# Designing an antibody Fv against a bacterial DUF771 protein

The target is a bacterial DUF771 domain-containing protein: MSQTIEINTPLQILIPSHLKVVEIEEYESLKKKDLMGKTWTMENLKDQLKTTDEDWIKEKILYPNRDILDVRNGGFVRYSKGKGNPWKFNALEMAKYLQDNWADIMSD

The starting Fv, numbered sequentially along each chain: VH: EVQLQQSGAELVRPGSSVKISCKGSGYTFDDAVMNWVKQRPGQGLEWIGQIYLDDGFINYNGKFKGKATLTADKSSSTAYMQLSSLTSEDSAVYFCASVIWLDKKDYYFWGQGTSVTVSS VL: DIVLTQSPASLTVSLGQRATISCRASESLYKIGRNYLHWYQQKPGQPPKLLIYRASNLASGIPARFSGSGSRTDFTLTINPVEADDVATYYCQQTLRVPLTFGGGTKLEIK

Folding the sequences together gives this model.
Amino acid sequence: MSQTIEINTPLQILIPSHLKVVEIEEYESLKKKDLMGKTWTMENLKDQLKTTDEDWIKEKILYPNRDILDVRNGGFVRYSKGKGNPWKFNALEMAKYLQDNWADIMSD
Amino acid sequence: EVQLQQSGAELVRPGSSVKISCKGSGYTFDDAVMNWVKQRPGQGLEWIGQIYLDDGFINYNGKFKGKATLTADKSSSTAYMQLSSLTSEDSAVYFCASVIWLDKKDYYFWGQGTSVTVSS
Amino acid sequence: DIVLTQSPASLTVSLGQRATISCRASESLYKIGRNYLHWYQQKPGQPPKLLIYRASNLASGIPARFSGSGSRTDFTLTINPVEADDVATYYCQQTLRVPLTFGGGTKLEIK
């Protein structure tokens, strides 16, 4: 049997200066705004997926889904044409895509 | 005005090859994805494959791998489809179709079709 | 491969009435906030002509009497009112995944 102790005085909790308390809805909104309008490179995408294997990313994610991901098809990925034309990704949309399709991406 | 002009009708023998051209004008050719579609007489539409004209990336319908070969010449704004080892099953009208969805423009333009008749 | 099943295979309507054509996909066509289903009109001897893209968006130059609805696996093309110029075969197409596929077509006739 657990015991409880009733506290009849106001309780104060010190929030350290490096921390803030926010509502969960505000926290989620701030996370989305952190990616709003940002462009990822292939290096950012590698970092997000914790891999150095660019060919795996291209063969597993980018080329099979080009018909929806390519900006020319209304998507959010600028496909590389080679040197001088690097890959570019809309950060927010790419992050949502990775979240929504994680199981398919990581399956063999 | 956007136009896709295909090469003329072909009457060919079994076992031979044919190369159909599709020339684009009135738009930025390199920004498009060129698709090829087969339609047998009185039948529906069947997708053969596509070529991304900016970098030459190609997707084929597995049914047409080894049958169709897609190429393009950006300097002449012309896409090509070669059909090899022709049989009577290849007798159809073949369309090219260019898709341009840049800047919320929803262009999906079709060539007039090229009739291929395979007969002995 | 994603299979698209259109119904009916043929449809006869009177001028001024509503025509409704169904397209059912073997799997959801909804991804990244969009339905990758398009509608085409084809008249004999002509190439297909885009009517509706991404399920419900009217293509440029297409009369407002054409409309598209539905989501995921069930899609509808509606022509209201039907005019004499609408005699054609109608196809749905998916562009979610290669191979891109078409429905079997629906032939519209006026009685």

Every structure and outcome here is a computer prediction of the interface, not a laboratory measurement.

## The VH loops and their VL neighbors

The first mutant is VH Y52L + VL Y36M. For binding to the target, the pair is predicted to be severely detrimental. In the parent, VH Tyr52 packs against target Arg66 and hydrogen-bonds to Asp67 and Asn73, while VL Tyr36 rests on target Ile68. Neither new side chain can hydrogen-bond as tyrosine does, and the mutant finds no reliable binding position. Either change could be responsible.

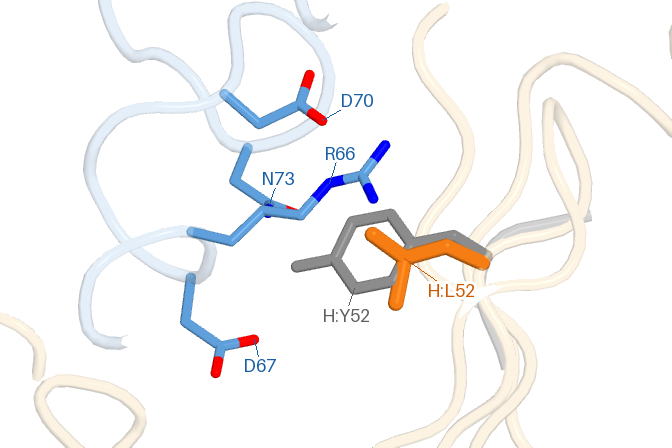
VH Y52L laid onto the parent's pose near target Arg66, Asp67, Asp70 and Asn73, with the old side chain gray, the new one orange and the target blue. Dashes in these pictures mark polar contacts in a single prediction; the text follows the consensus of the predictions, so the two can differ.

The VH F57L mutant's predicted affinity decreases sharply. VH Phe57 lies against target Tyr63 and Arg66, but with leucine the complex cannot be placed with confidence. This parent may depend on the ring's broad, flat surface.

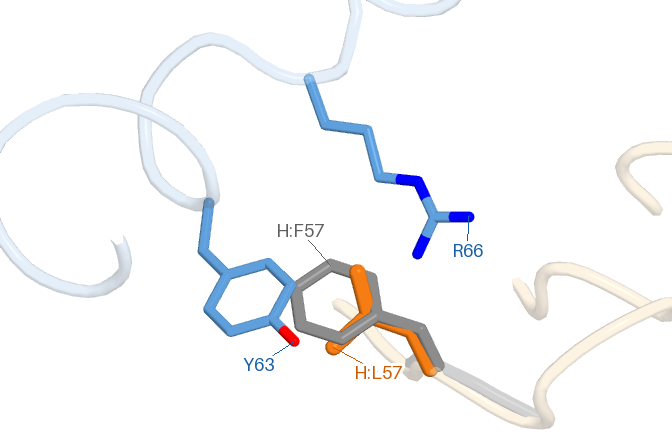
VH F57L laid onto the parent's pose near target Tyr63 and Arg66.

Where VH V33R + F57L is made, predicted affinity climbs. VH Val33 only grazes target Asn73, whereas arginine hydrogen-bonds to it and forms a packed salt bridge with Asp67. VH Leu57 now sits against target Tyr63 and Arg66. Since F57L alone loses the pose, the rescue points to Arg33, probably through its charge pairing. This mutant becomes the parent.

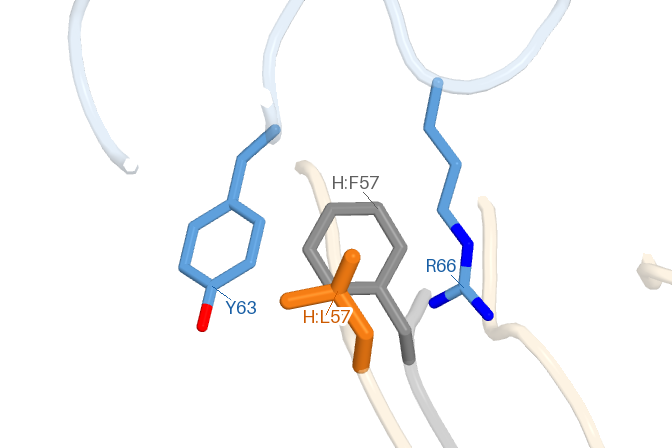
VH F57L, in the double mutant, beside target Tyr63 and Arg66.

Against this parent, VH D54G is predicted to be equivalent. VH Asp54 forms salt bridges with target Arg66, Arg72 and Lys81, and glycine keeps no steady contact. Exposed salt bridges often earn little because water competes for the charges, which may apply here. The parent keeps Asp54.

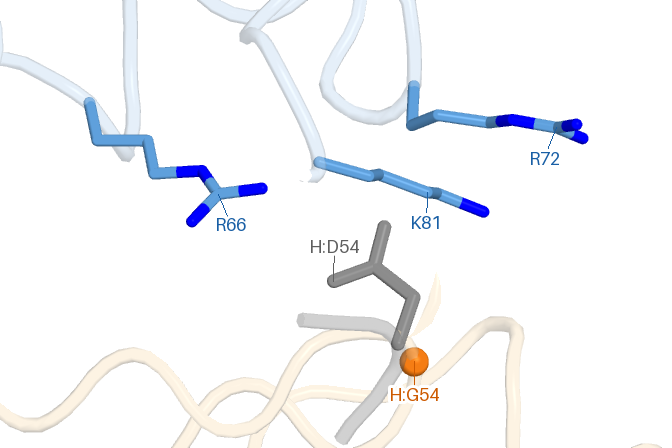
VH D54G beside target Arg66, Arg72 and Lys81.

The model suggests that VH Y52M + VL L100D hinders recognition of the target. VH Met52 still packs on target Arg66 but loses tyrosine's hydrogen bonds to Asp67 and Asn73. VL Asp100 replaces a lightly touching leucine with a negative charge close to target Asp67, and VH Arg33 stops packing on that residue. Lost bonds and repulsion are both plausible causes.

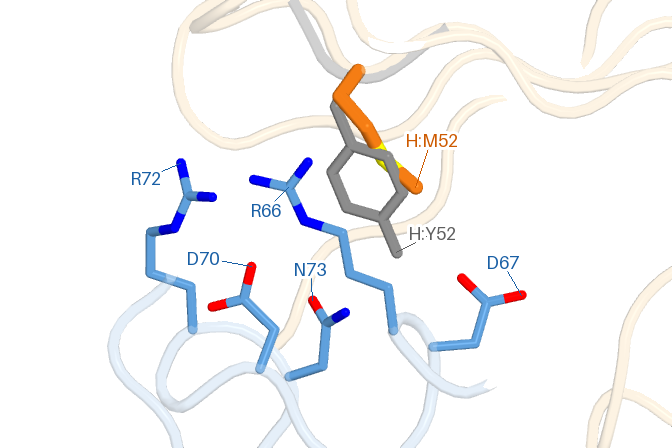
VH Y52M beside target Arg66, Asp67, Asp70, Arg72 and Asn73.

In the presence of VH Y52D, predicted binding appears greatly diminished, and no dependable pose remains. Aspartate lacks the ring that covers target Arg66, and it would put an acid where tyrosine donates a hydrogen bond to target Asp67. This single change shows how much the parent relies on Tyr52.

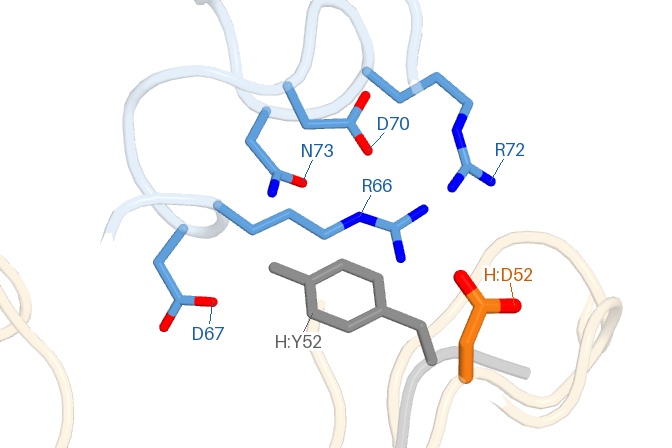
VH Y52D laid onto the parent's pose near target Arg66, Asp67, Asp70, Arg72 and Asn73.

## VL CDR1, VH CDR1 and VH CDR2

For binding to the target, VL Y36R is predicted to be highly detrimental. Arginine still packs on target Ile68, but VH Tyr52 loses its hydrogen bond to target Asn73, and VH Asp54 and Trp101 lose packing on target Lys81 and Gly74, respectively. A flexible, charged side chain on this hydrophobic spot may unsettle the wider interface.

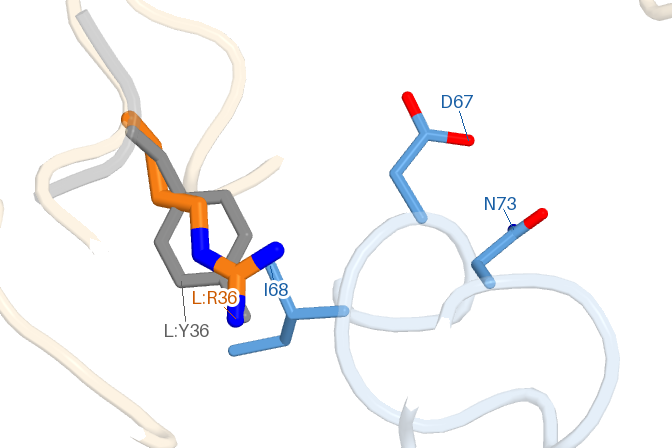
VL Y36R beside target Asp67, Ile68 and Asn73.

The VH D31E mutant's predicted affinity is maintained. VH Asp31 just brushes target Arg72, and the longer glutamate packs against it. Extra contact here seems to add little, so the change is set aside.

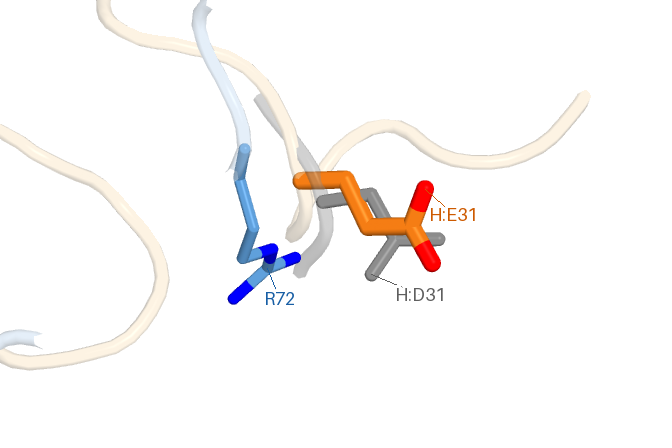
VH D31E beside target Arg72.

Where VH L57I is made, modelled affinity is preserved. Isoleucine keeps leucine's packing on target Tyr63 but gives up Arg66. With VH Arg33 present, a medium-sized hydrophobic residue on Tyr63 appears sufficient. Leu57 stays.

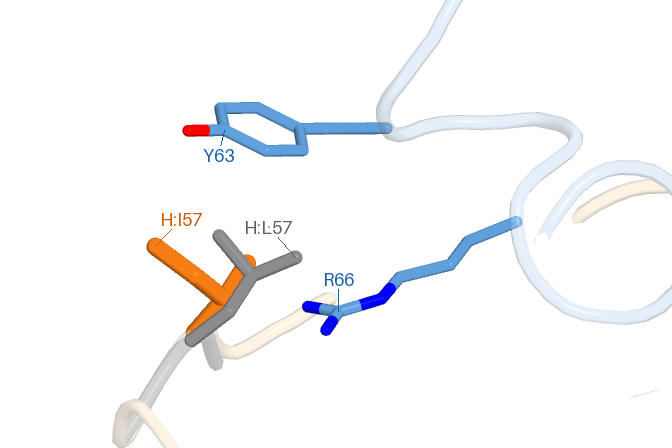
VH L57I beside target Tyr63 and Arg66.

Compared with the parent, VH Y52R + N59L is predicted to be much weaker, with no trustworthy pose. VH Arg52 would replace the tyrosine ring with a positive charge beside target Arg66, and VH Leu59 cannot repeat asparagine's hydrogen bond to the backbone of target Tyr63. Earlier results make position 52 a suspect, but the two effects cannot be separated.

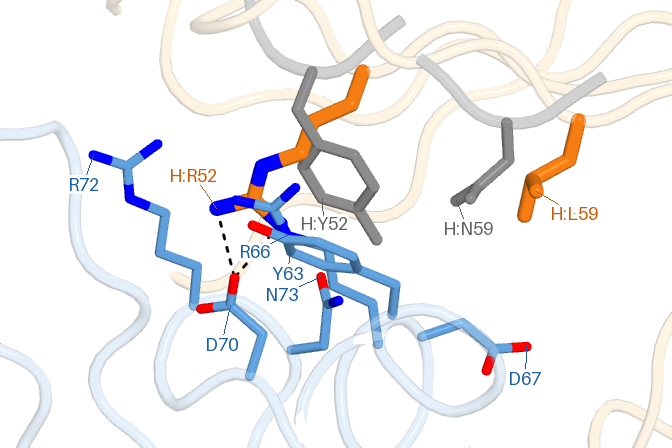
VH Y52R + N59L with target Tyr63, Arg66, Asp67, Asp70, Arg72 and Asn73.

## The VL loops

The model suggests that VL L96S enhances recognition of the target. VL Leu96 packs on target Ile68, whereas the small, polar serine only skims Ile68 and Asn65. VL Lys31 also loses its hydrogen bond and packing with target Asn101. The contacts do not explain the gain. This mutant becomes the parent.

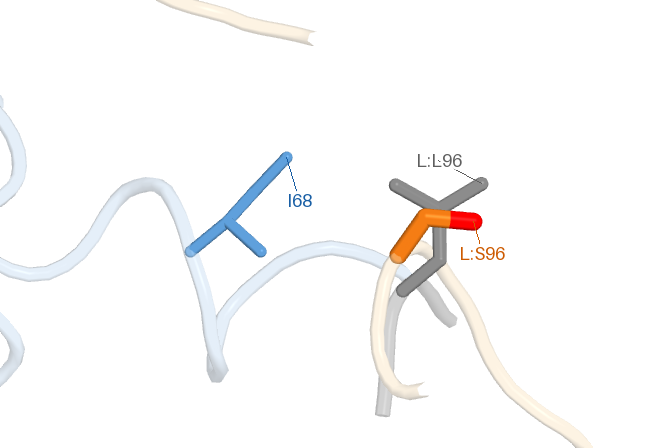
VL L96S beside target Ile68.

In the presence of VL L100K, predicted binding appears enhanced. VL Leu100 hardly reaches target Asp67, but lysine forms a salt bridge with it. VL Arg97 also gains a salt bridge with target Asp104, while VL Val98 loses its packing and backbone hydrogen bond with target Pro64. As with VH Arg33, a positive charge facing Asp67 seems to pay. Lys100 is carried into the new parent.

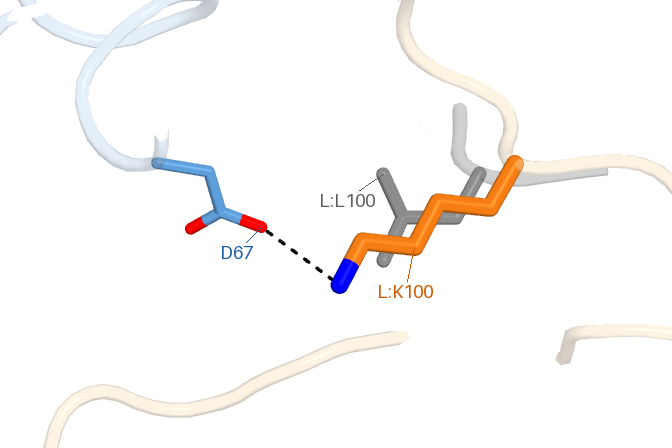
VL L100K beside target Asp67.

For binding to the target, VL I32F is predicted to be detrimental. VL Ile32 fits against a hydrophobic patch formed by target Ile68, Phe76 and Tyr97. Phenylalanine keeps these contacts and adds Leu69, so contacts alone do not account for the loss. The rigid ring may be too bulky for the space.

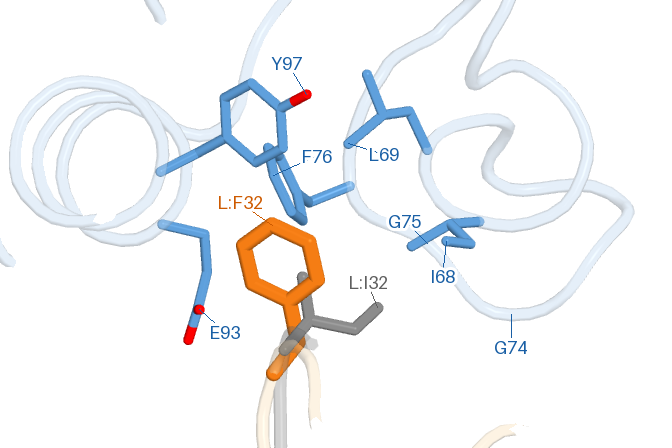
VL I32F among target Ile68, Leu69, Gly74, Gly75, Phe76, Glu93 and Tyr97.

## VH CDR2 and CDR3

The VH Q50H mutant's predicted affinity holds level. VH Gln50 hydrogen-bonds to target Asp67, which histidine only brushes. That bond may be dispensable because VH Arg33, VH Tyr52 and VL Lys100 already engage the aspartate. The parent keeps Gln50.

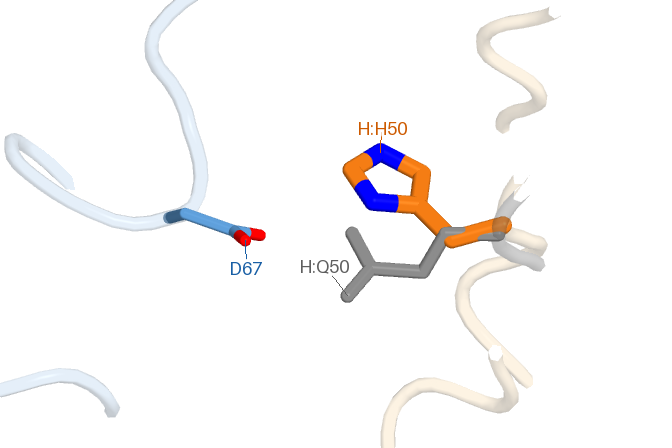
VH Q50H beside target Asp67.

Where VH Y52P is made, predicted affinity slips. Proline scarcely meets target Arg66 and loses tyrosine's hydrogen bonds. VH Arg33 trades its packing on target Asp67 for packing on the like-charged Arg66, and VH Asp55 loses its salt bridge with Arg66. The tyrosine therefore seems to organize its neighbors as well as make its own contacts.

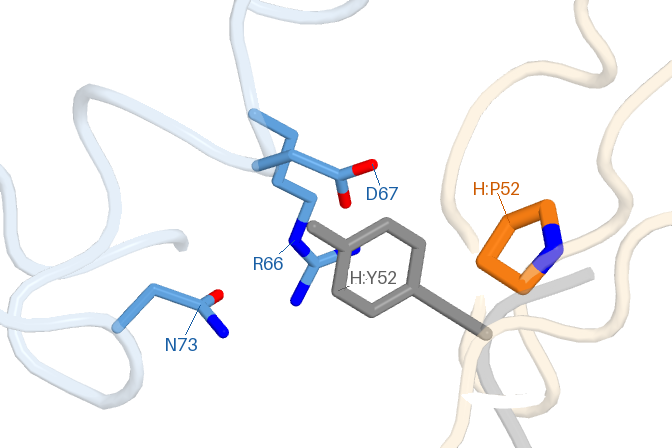
VH Y52P beside target Arg66, Asp67 and Asn73.

Set against the parent, VH N59H is predicted to be equivalent. Histidine preserves asparagine's hydrogen bond to the backbone of target Tyr63 and adds packing on Pro64. Either donor seems to serve, and Asn59 remains.

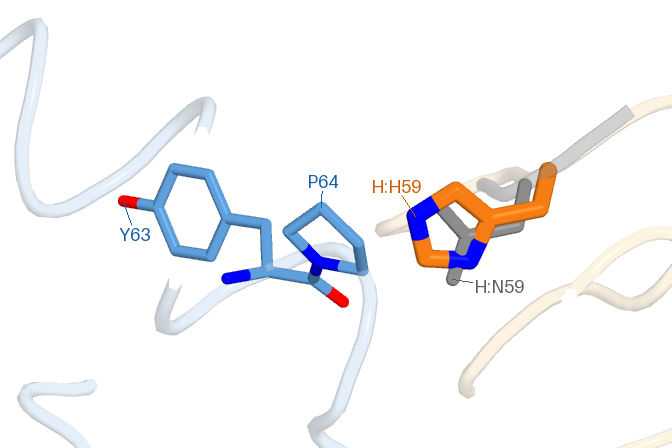
VH N59H beside target Tyr63 and Pro64.

The model suggests that VH W101R leaves recognition of the target essentially unchanged. VH Trp101 lies across target Arg72, Asn73 and Gly74, and arginine retains the packing on Asn73 and Gly74. A long side chain may cover this loop adequately without being aromatic. The parent keeps Trp101.

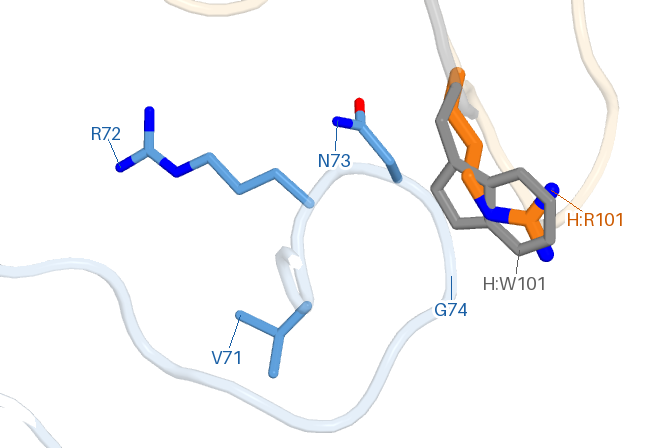
VH W101R beside target Val71, Arg72, Asn73 and Gly74.

## The whole interface

The best design carries VH V33R + F57L and VL L96S + L100K. It is predicted to bind far better than the starting Fv, with a confidently modelled interface.

Its sequence is: VH: EVQLQQSGAELVRPGSSVKISCKGSGYTFDDARMNWVKQRPGQGLEWIGQIYLDDGLINYNGKFKGKATLTADKSSSTAYMQLSSLTSEDSAVYFCASVIWLDKKDYYFWGQGTSVTVSS VL: DIVLTQSPASLTVSLGQRATISCRASESLYKIGRNYLHWYQQKPGQPPKLLIYRASNLASGIPARFSGSGSRTDFTLTINPVEADDVATYYCQQTSRVPKTFGGGTKLEIK

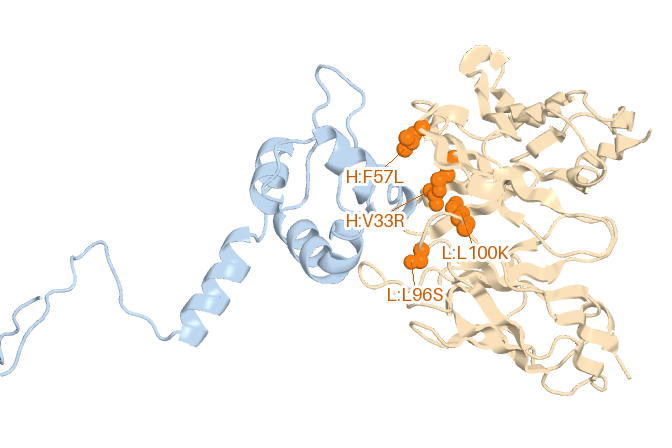
The final complex, with the target pale blue, the Fv pale orange and the side chains that differ from the start as orange spheres.

The predictions favor a binder centered on target Asp67, with positive side chains reaching it from VH 33 and VL 100. They also favor tyrosine at VH 52, whose ring covers target Arg66 while it hydrogen-bonds to Asp67 and Asn73. Every mutant that replaces it fares worse, including those that change nothing else.

Around target Ile68, the predictions favor tyrosine at VL 36 and isoleucine at VL 32, which also meets Phe76 and Tyr97. Serine is preferred to leucine at VL 96, for unclear reasons. Target Tyr63 suits a hydrophobic residue at VH 57, where leucine or isoleucine serves provided VH Arg33 is present. VH 31, 50, 54, 59 and 101 each tolerate the single change tried alone there.

The predictions argue against removing VH Tyr52, placing arginine at VL 36, enlarging VL 32 to phenylalanine and, less certainly, bringing an acid close to target Asp67.